User: The target is a response regulator from the Terrabacteria group.

Target sequence: MSDVDGERPVTSVRVLLAEDQGMMRGALALLLNLEEDMEVVAQVPAGDQIVAAALDARPDIALLDIELPGRSGLDAAADLREQLPSCKVLIVTTFGRPGYLRRAMEAGASGFLV

Starting minibinder: QSAYERRTIIAIFRIGAIVARFYSELARESGDSVEFEFYFNSPDEELVRELQAAAQRLKEELKNQ

A model of the two together, with the target as the first chain:
Amino acid sequence: MSDVDGERPVTSVRVLLAEDQGMMRGALALLLNLEEDMEVVAQVPAGDQIVAAALDARPDIALLDIELPGRSGLDAAADLREQLPSCKVLIVTTFGRPGYLRRAMEAGASGFLV
Amino acid sequence: QSAYERRTIIAIFRIGAIVARFYSELARESGDSVEFEFYFNSPDEELVRELQAAAQRLKEELKNQ
């Protein structure tokens, strides 16, 4: 941990971001990367890409929108719980619907934001 | 209960706060309002209580600007 040649901060939290709208995804990634102790290490535009990207990048946290093309963020959260349980999940939705919270918790999400 | 797990759930709140601020600003630009609810799933009940309190203060901040 003595090497600080600019690869990664020692304490950096590694984040995967799943958001289907490119402008929003880019803006969120920029905002997260402004945090000195955080780094967005993967960005995907579709839910069916989440697990493969997570297995490749091995993030600490996956930030998932629920409504994604291909596979929902809720289903992807359940997939991650099975395939990369060290990755904690924050699910975000702009549309709170009955049952989303329960399904997010059943999928093992560590956080849920409506 | 490792330091890694504690740091990770705190980071989840911090990321959620960034997201909440971003969407709150977008909603304001559209003449709309947005309400946030944060939920945390951790066996560390004291930490969850602290994060829920922080989340509540953020909600009030975003409403009072």

Every structure and binding effect here is a computer prediction, not a measurement.

What comes of swapping the binder's Ala11 to Leu and Tyr23 to His?

Advisor: The design ranks about level with the start, which remains the parent sequence. In the binder's first helix, Leu11 keeps target Val13 and adds Ile61, while His23 only grazes target Met24 and Thr94, where tyrosine rested. The effects may cancel.

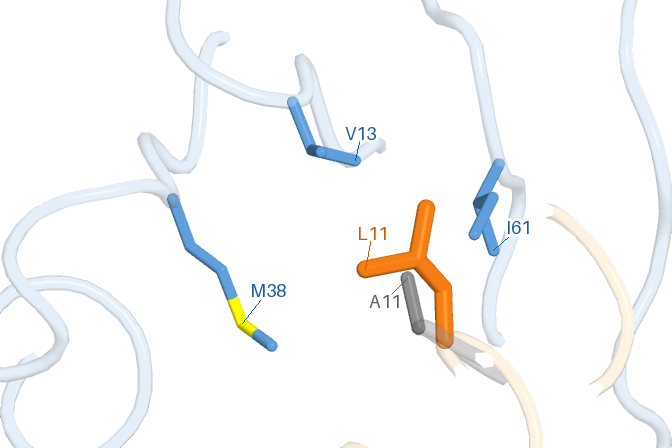
Ala11 to Leu, with the old side chain gray, the new one orange, and target Val13, Met38 and Ile61 blue. Each close-up shows one of several predicted models, with close polar atoms joined by dashes; a bond that most other predictions lack is treated as absent in the text.

User: What about Arg14 to Gly with Ala20 to Phe?

Advisor: That is a predicted loss, so both are dropped. Glycine gives up Arg14's salt bridges to target Glu35 and Asp37 and its contact with target Met38, and may loosen the helix. Phe20, like alanine, hardly reaches target Leu113.

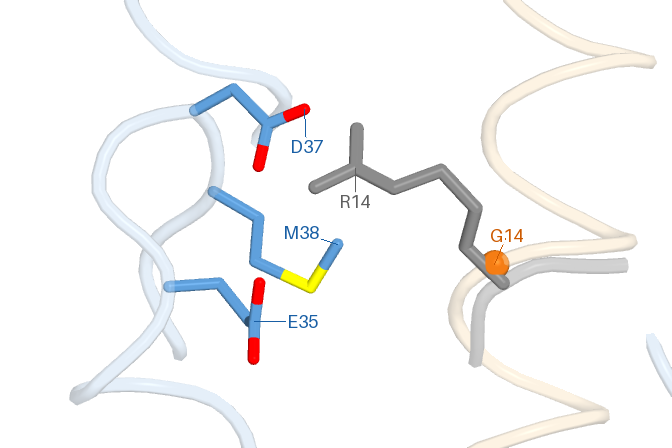
Arg14 to Gly beside target Glu35, Asp37 and Met38.

User: And Thr8 to Leu with Phe36 to Pro?

Advisor: This ranks better and becomes the parent sequence. On the helix, Leu8 retains target Ile61 and Lys88 and adds Val13 and Asp60, plausibly covering this partly nonpolar patch better than threonine. Pro36 largely lets go of target Leu113 but may stiffen its loop. Either swap could be responsible.

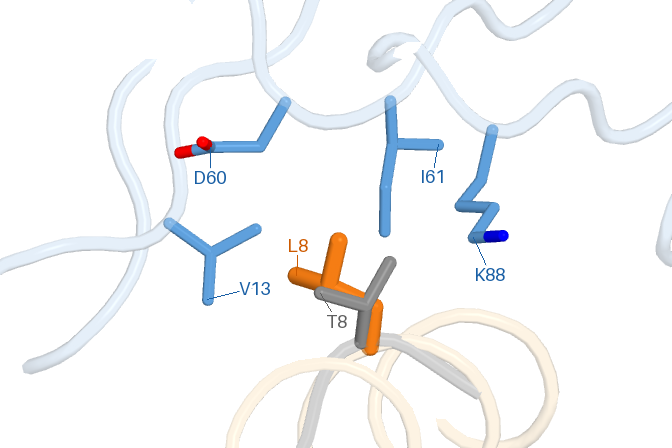
Thr8 to Leu among target Val13, Asp60, Ile61 and Lys88.

User: How do Glu5 to Asp and Phe38 to Val fare?

Advisor: They score far below the parent sequence and are discarded. Asp5 gains a salt bridge to target Lys88, but on the binder's strand, Val38 scarcely reaches target Leu113, which phenylalanine lay against. Lost hydrophobic contact may outweigh the new charge pair.

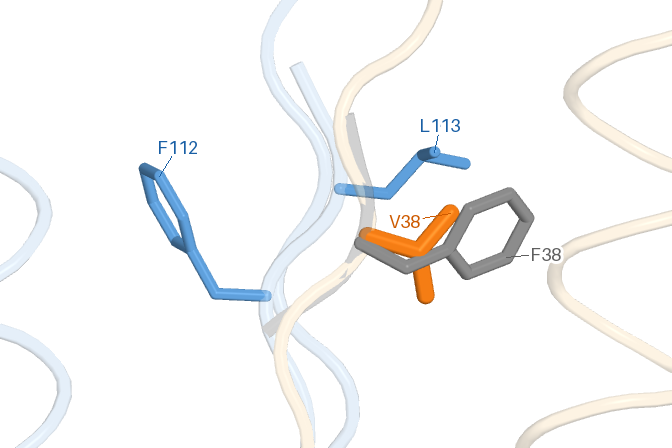
Phe38 to Val near target Phe112 and Leu113.

User: What happens with Leu8 to Phe and Asn41 to Asp?

Advisor: The pair ranks worse and is not kept. Phe8 loses target Ile61. In the loop after the strand, Asp41 keeps the backbone hydrogen bond with target Ser110, but loses asparagine's packing against Met105 and Ser110 and its bond to the Ala109 backbone, perhaps because aspartate's side chain cannot donate one.

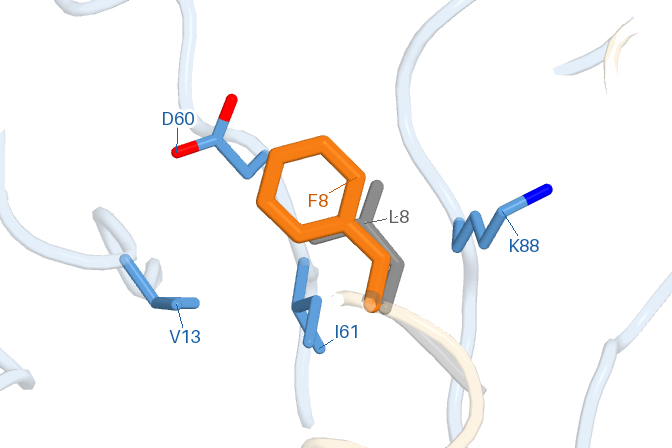
Leu8 to Phe among target Val13, Asp60, Ile61 and Lys88.

User: This round has Tyr4 to Arg, Phe22 to Tyr, Val34 to Pro and Tyr39 to His. The result?

Advisor: A predicted gain, and all four enter the parent sequence. Arg4 turns a hydrogen bond with target Asp60 into a salt bridge and also bonds to the Ser86 backbone. Binder Tyr22 still lies against target Met24, Ala27, Leu28 and Leu31, binder His39 preserves the strand's contacts with target Leu101 and Phe112, and loop position 34 stays off the interface. The charge pair is a plausible cause, but is not tested alone.

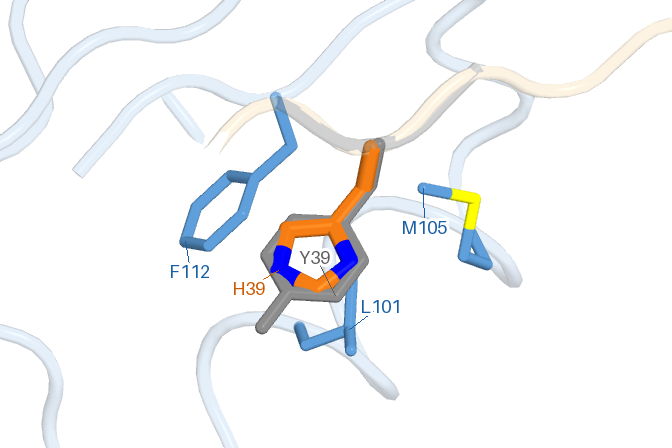
Tyr39 to His beside target Leu101, Met105 and Phe112.

User: What of Gly16 to Leu with Ile18 to Tyr?

Advisor: A large predicted loss rules them out. Leu16 meets target Leu90 and Leu113, which glycine only skimmed. Tyr18 hydrogen-bonds to target Glu35 but loses Leu32, and binder Tyr22 comes off target Leu28 and Leu31. The added bulk may lift the helix.

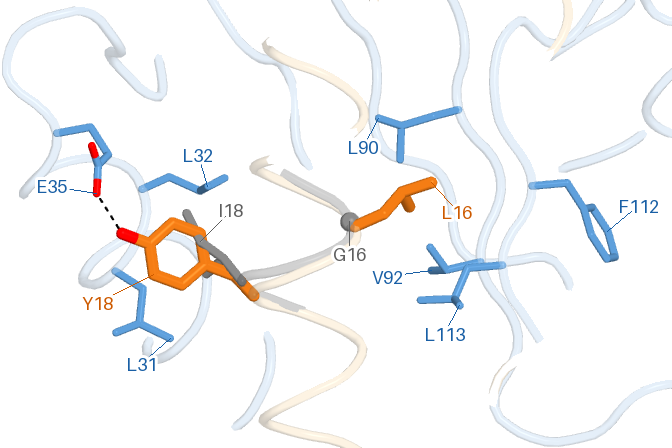
Ile18 to Tyr and Gly16 to Leu with target Leu31, Leu32, Glu35, Leu90 and Leu113.

User: And Phe38 to Val with Asn41 to Glu?

Advisor: This ranks far worse, so the parent sequence stands. Val38 again falls short of target Leu113, Glu41 loses the bond to target Ala109, and binder His39 no longer rests against target Phe112. Both rounds with Val38 fall steeply, suggesting valine is too short here.

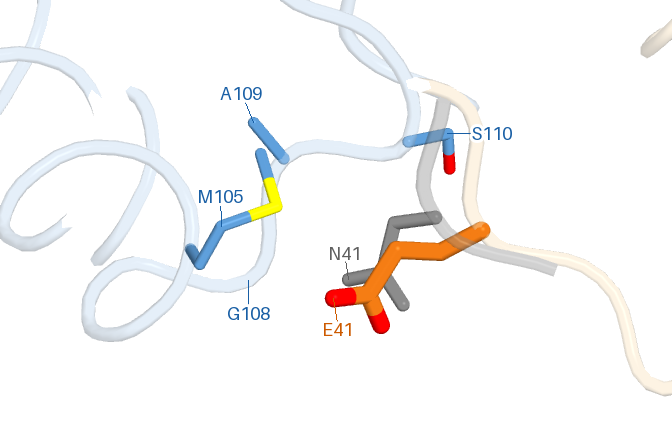
Asn41 to Glu near target Met105, Ala109 and Ser110.

User: How about Ile12 to Thr, Arg14 to Leu, Ala20 to Ser and the binder's Glu35 to Lys?

Advisor: They score far below the parent sequence, and none is kept. The smaller, polar Thr12 holds target Ile61 but loses Leu90 and Ser110. Leu14 keeps target Met38 without the salt bridges. Binder positions 20 and 35 remain marginal, so the first two swaps are likelier causes.

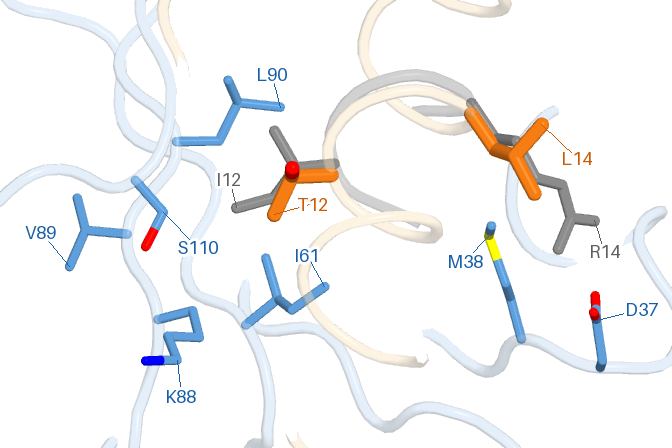
Ile12 to Thr and Arg14 to Leu with target Asp37, Met38, Ile61, Leu90 and Ser110.

User: What do Ile9 to Met and Phe38 to Met do?

Advisor: They score above the parent sequence and are carried forward. Ile9 only brushed target Ser110, whereas Met9 settles against it and Lys88. Binder Met38 keeps target Leu113, probably having the reach valine lacked. Elsewhere, binder Glu5, Val19 and Ala20 engage target Lys88, Val92 and Leu113 respectively, while Leu8 loses target Ile61. The credit cannot be divided.

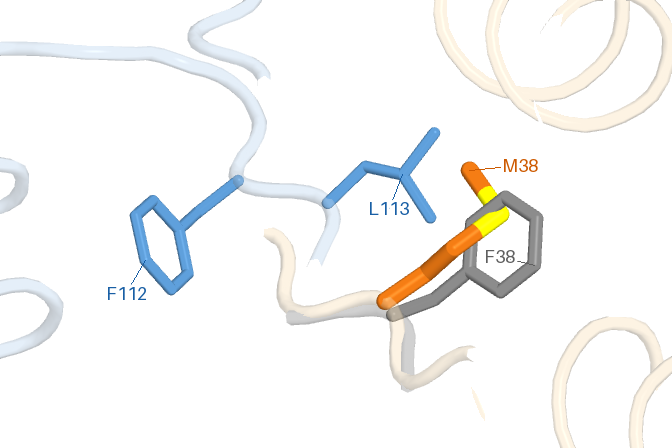
Phe38 to Met near target Phe112 and Leu113.

User: And the binder's Glu35 to Asp with His39 to Tyr?

Advisor: The ranking is essentially unchanged, and the parent sequence stays. Either acid in the loop only skims target Val114, and either ring on the strand meets target Leu101 and Phe112.

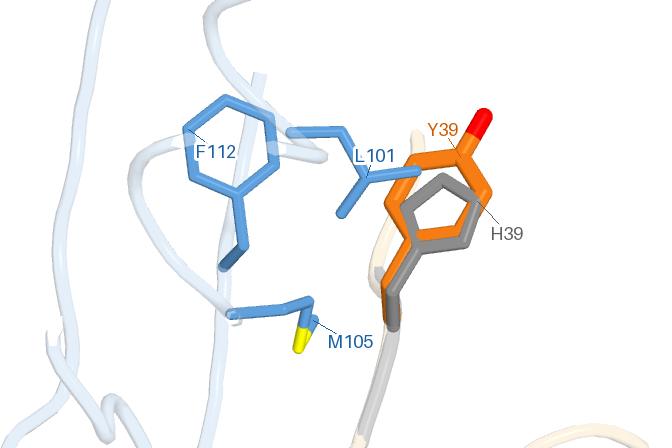
His39 to Tyr beside target Leu101, Met105 and Phe112.

User: What follows from Met9 to Asp, Ile12 to Met, Tyr22 to Leu and Tyr23 to Ser?

Advisor: A predicted loss, so all are dropped. Asp9 trades packing for a salt bridge with target Lys88, which Met12 also reaches. Leu22 loses target Ala27, and Ser23 leaves target Met24 and Thr94. Reduced nonpolar coverage along the helix may be the cost.

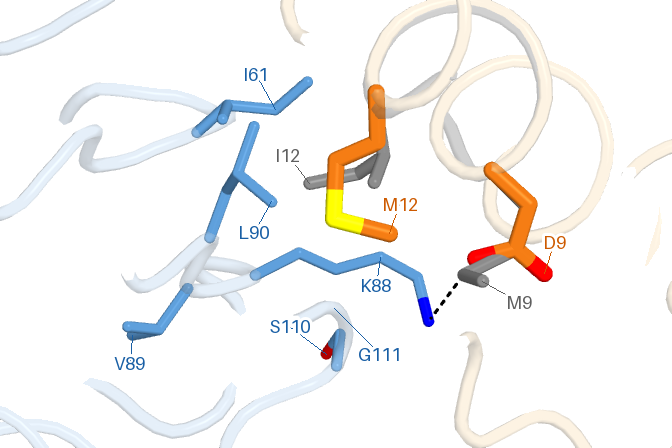
Ile12 to Met and Met9 to Asp with target Ile61, Lys88, Leu90 and Ser110.

User: What about the binder's Arg14 to Ala, Glu35 to Arg, Glu37 to Ser and Met38 to Lys?

Advisor: The design ranks far worse and is set aside. Its placement on the target is too uncertain to read new contacts. Alanine cannot make Arg14's salt bridges, and lysine would bring a charge beside target Leu113, so both are suspects.

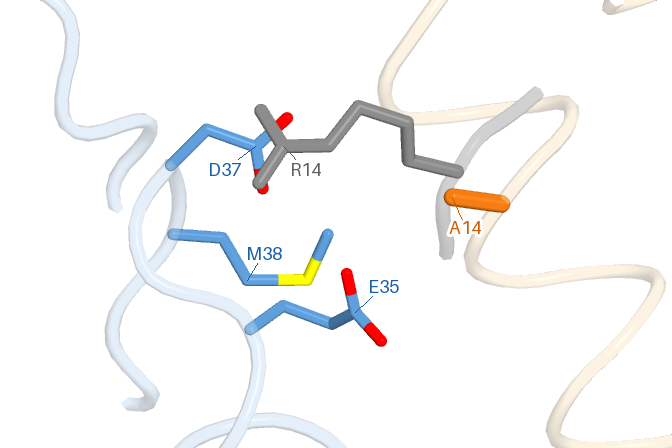
Arg14 to Ala beside target Glu35, Asp37 and Met38.

User: And Ala20 to Val with Pro36 to Tyr?

Advisor: These score below the parent sequence and are not kept. Val20 touches target Leu113 as alanine did, Tyr36 now joins it, and binder Val19 loses target Val92. Crowding around Leu113 may shift the helix.

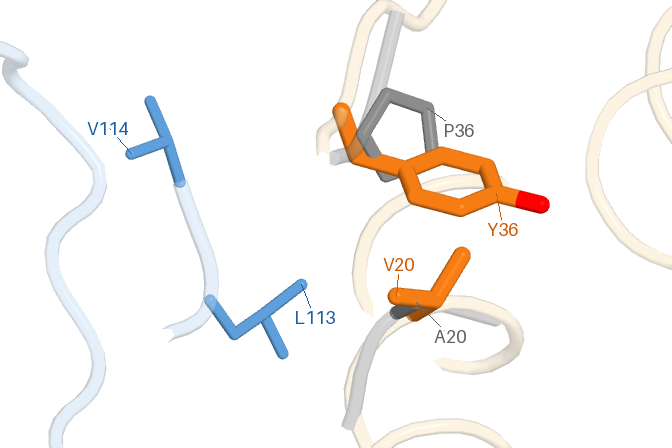
Pro36 to Tyr and Ala20 to Val near target Leu113 and Val114.

User: How does Ala20 to Leu do with His39 to Tyr?

Advisor: It ranks worse, leaving the parent sequence in place. Both positions keep their contacts, but binder Val19 again loses target Val92. Since Tyr39 was tolerated earlier, leucine's bulk against target Leu113 is the likelier cause.

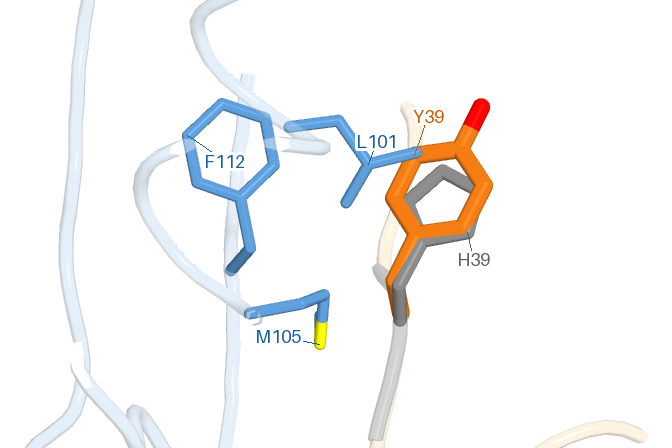
His39 to Tyr near target Leu101, Met105 and Phe112.

User: What of the binder's Tyr23 to Arg, Asp32 to Glu, Pro36 to Phe and Met38 to Phe?

Advisor: They score about level and are not adopted. Arg23 exchanges packing against target Met24 and Thr94 for a hydrogen bond to the Thr93 backbone, and loop position 32 stays clear. Phe36 regains target Leu113 and Phe38 adds target Leu90 and Phe112, but binder Val19 loses target Val92 and Ala20 loses target Leu113, perhaps evening things out.

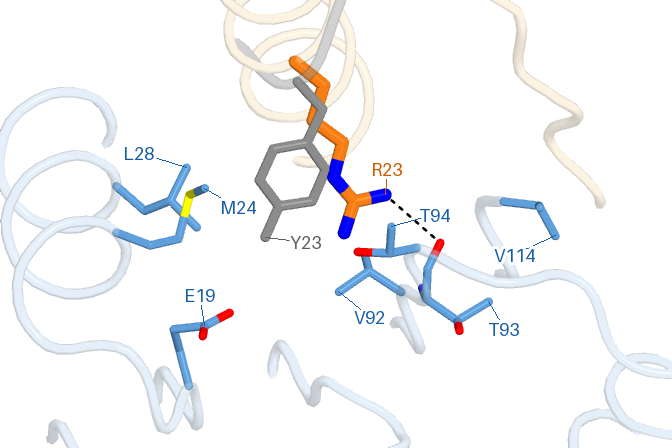
Tyr23 to Arg near target Met24, Thr93 and Thr94.

User: And Glu5 to Asp, Arg7 to Tyr, Leu8 to Ala and Ile15 to Asn?

Advisor: The predicted loss is large, and none is kept. No reliable bound arrangement emerges. Ile15 sat among target Leu32, Met38, Ile61, Leu63 and Leu90, probably a poor home for polar asparagine. The other swaps also endanger contacts with target Lys88, Thr11 and Val13.

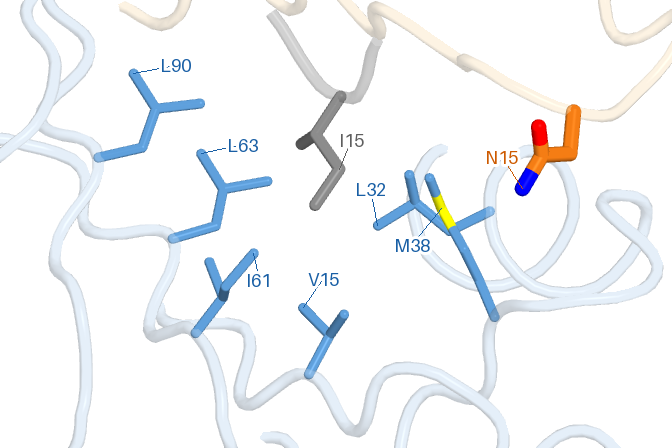
Ile15 to Asn, overlaid on the parent sequence's pose, among target Leu32, Met38, Ile61, Leu63 and Leu90.

User: What comes of Leu8 to Tyr, Gly16 to Phe, Glu37 to Leu and His39 to Ser?

Advisor: This ranks far worse and is discarded. Tyr8 adds a hydrogen bond to target Asp60. Leu37 and Ser39 keep the strand's backbone bonds, but serine loses the ring's packing against target Leu101 and Phe112. Phe16 presses into the target's sheet around Leu90 and Leu113, while binder Met9 loses target Ser110 and Ile12 loses target Ile61. Bulk at 16 may again displace the helix.

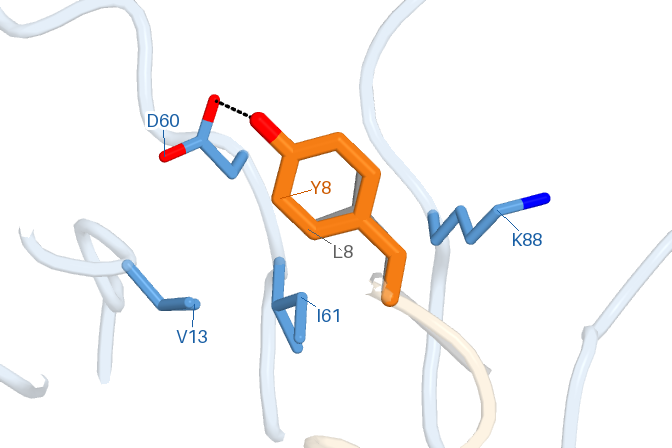
Leu8 to Tyr among target Val13, Asp60, Ile61 and Lys88.

User: And Leu8 to Phe with Arg14 to Lys?

Advisor: It roughly ties with the parent sequence, which stays. Phe8 meets the same target residues as leucine, and Lys14 preserves the salt bridges to target Glu35 and Asp37. This hints that Asp41 drove the earlier loss involving Phe8.

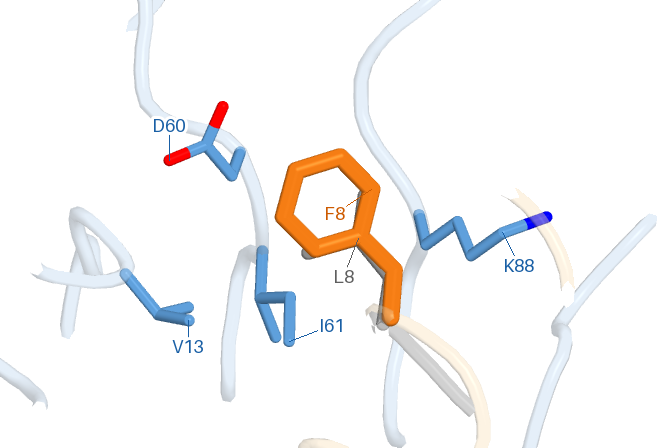
Leu8 to Phe beside target Val13, Asp60, Ile61 and Lys88.

User: Which design is best overall, and what does this target want?

Advisor: The best is the current parent sequence: QSARERRLMIAIFRIGAIVARYYSELARESGDSPEPEMHFNSPDEELVRELQAAAQRLKEELKNQ

It ranks far better than the start, carrying Tyr4 to Arg, Thr8 to Leu, Ile9 to Met, Phe22 to Tyr, Val34 to Pro, Phe36 to Pro, Phe38 to Met and Tyr39 to His.

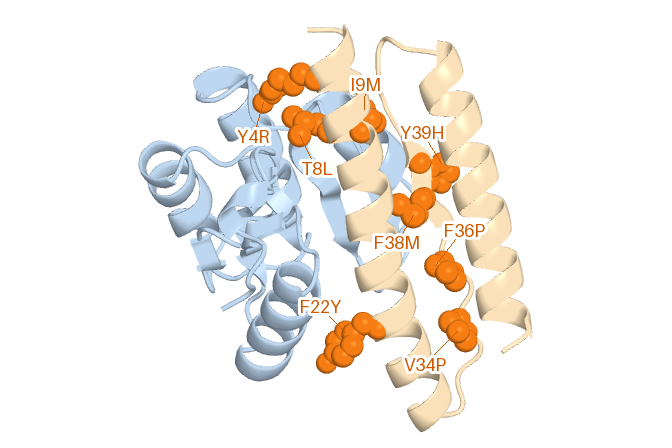
The final complex, with the target pale blue, the binder pale orange and side chains changed from the start as orange spheres.

Because swaps came in groups, preferences at single positions are inferred. The predictions favor a helix with a hydrophobic face toward the target's Leu32, Ile61 and Leu90 region: Leu or Phe at 8, Met at 9, Ile at 12, 15 and 18, and an aromatic ring at 22. Around it they favor complementary charges, with Arg4 facing target Asp60 and Arg or Lys at 14 facing target Glu35 and Asp37.

On the binder's strand, which pairs with target Phe112 and Val114, they favor Met or Phe at 38 and His or Tyr at 39, followed by Asn41 in the loop. They disfavor removing the positive charge at 14, enlarging Gly16 or Ala20, polar residues at 12 or 15, a short or charged side chain at 38, and an acid at 41.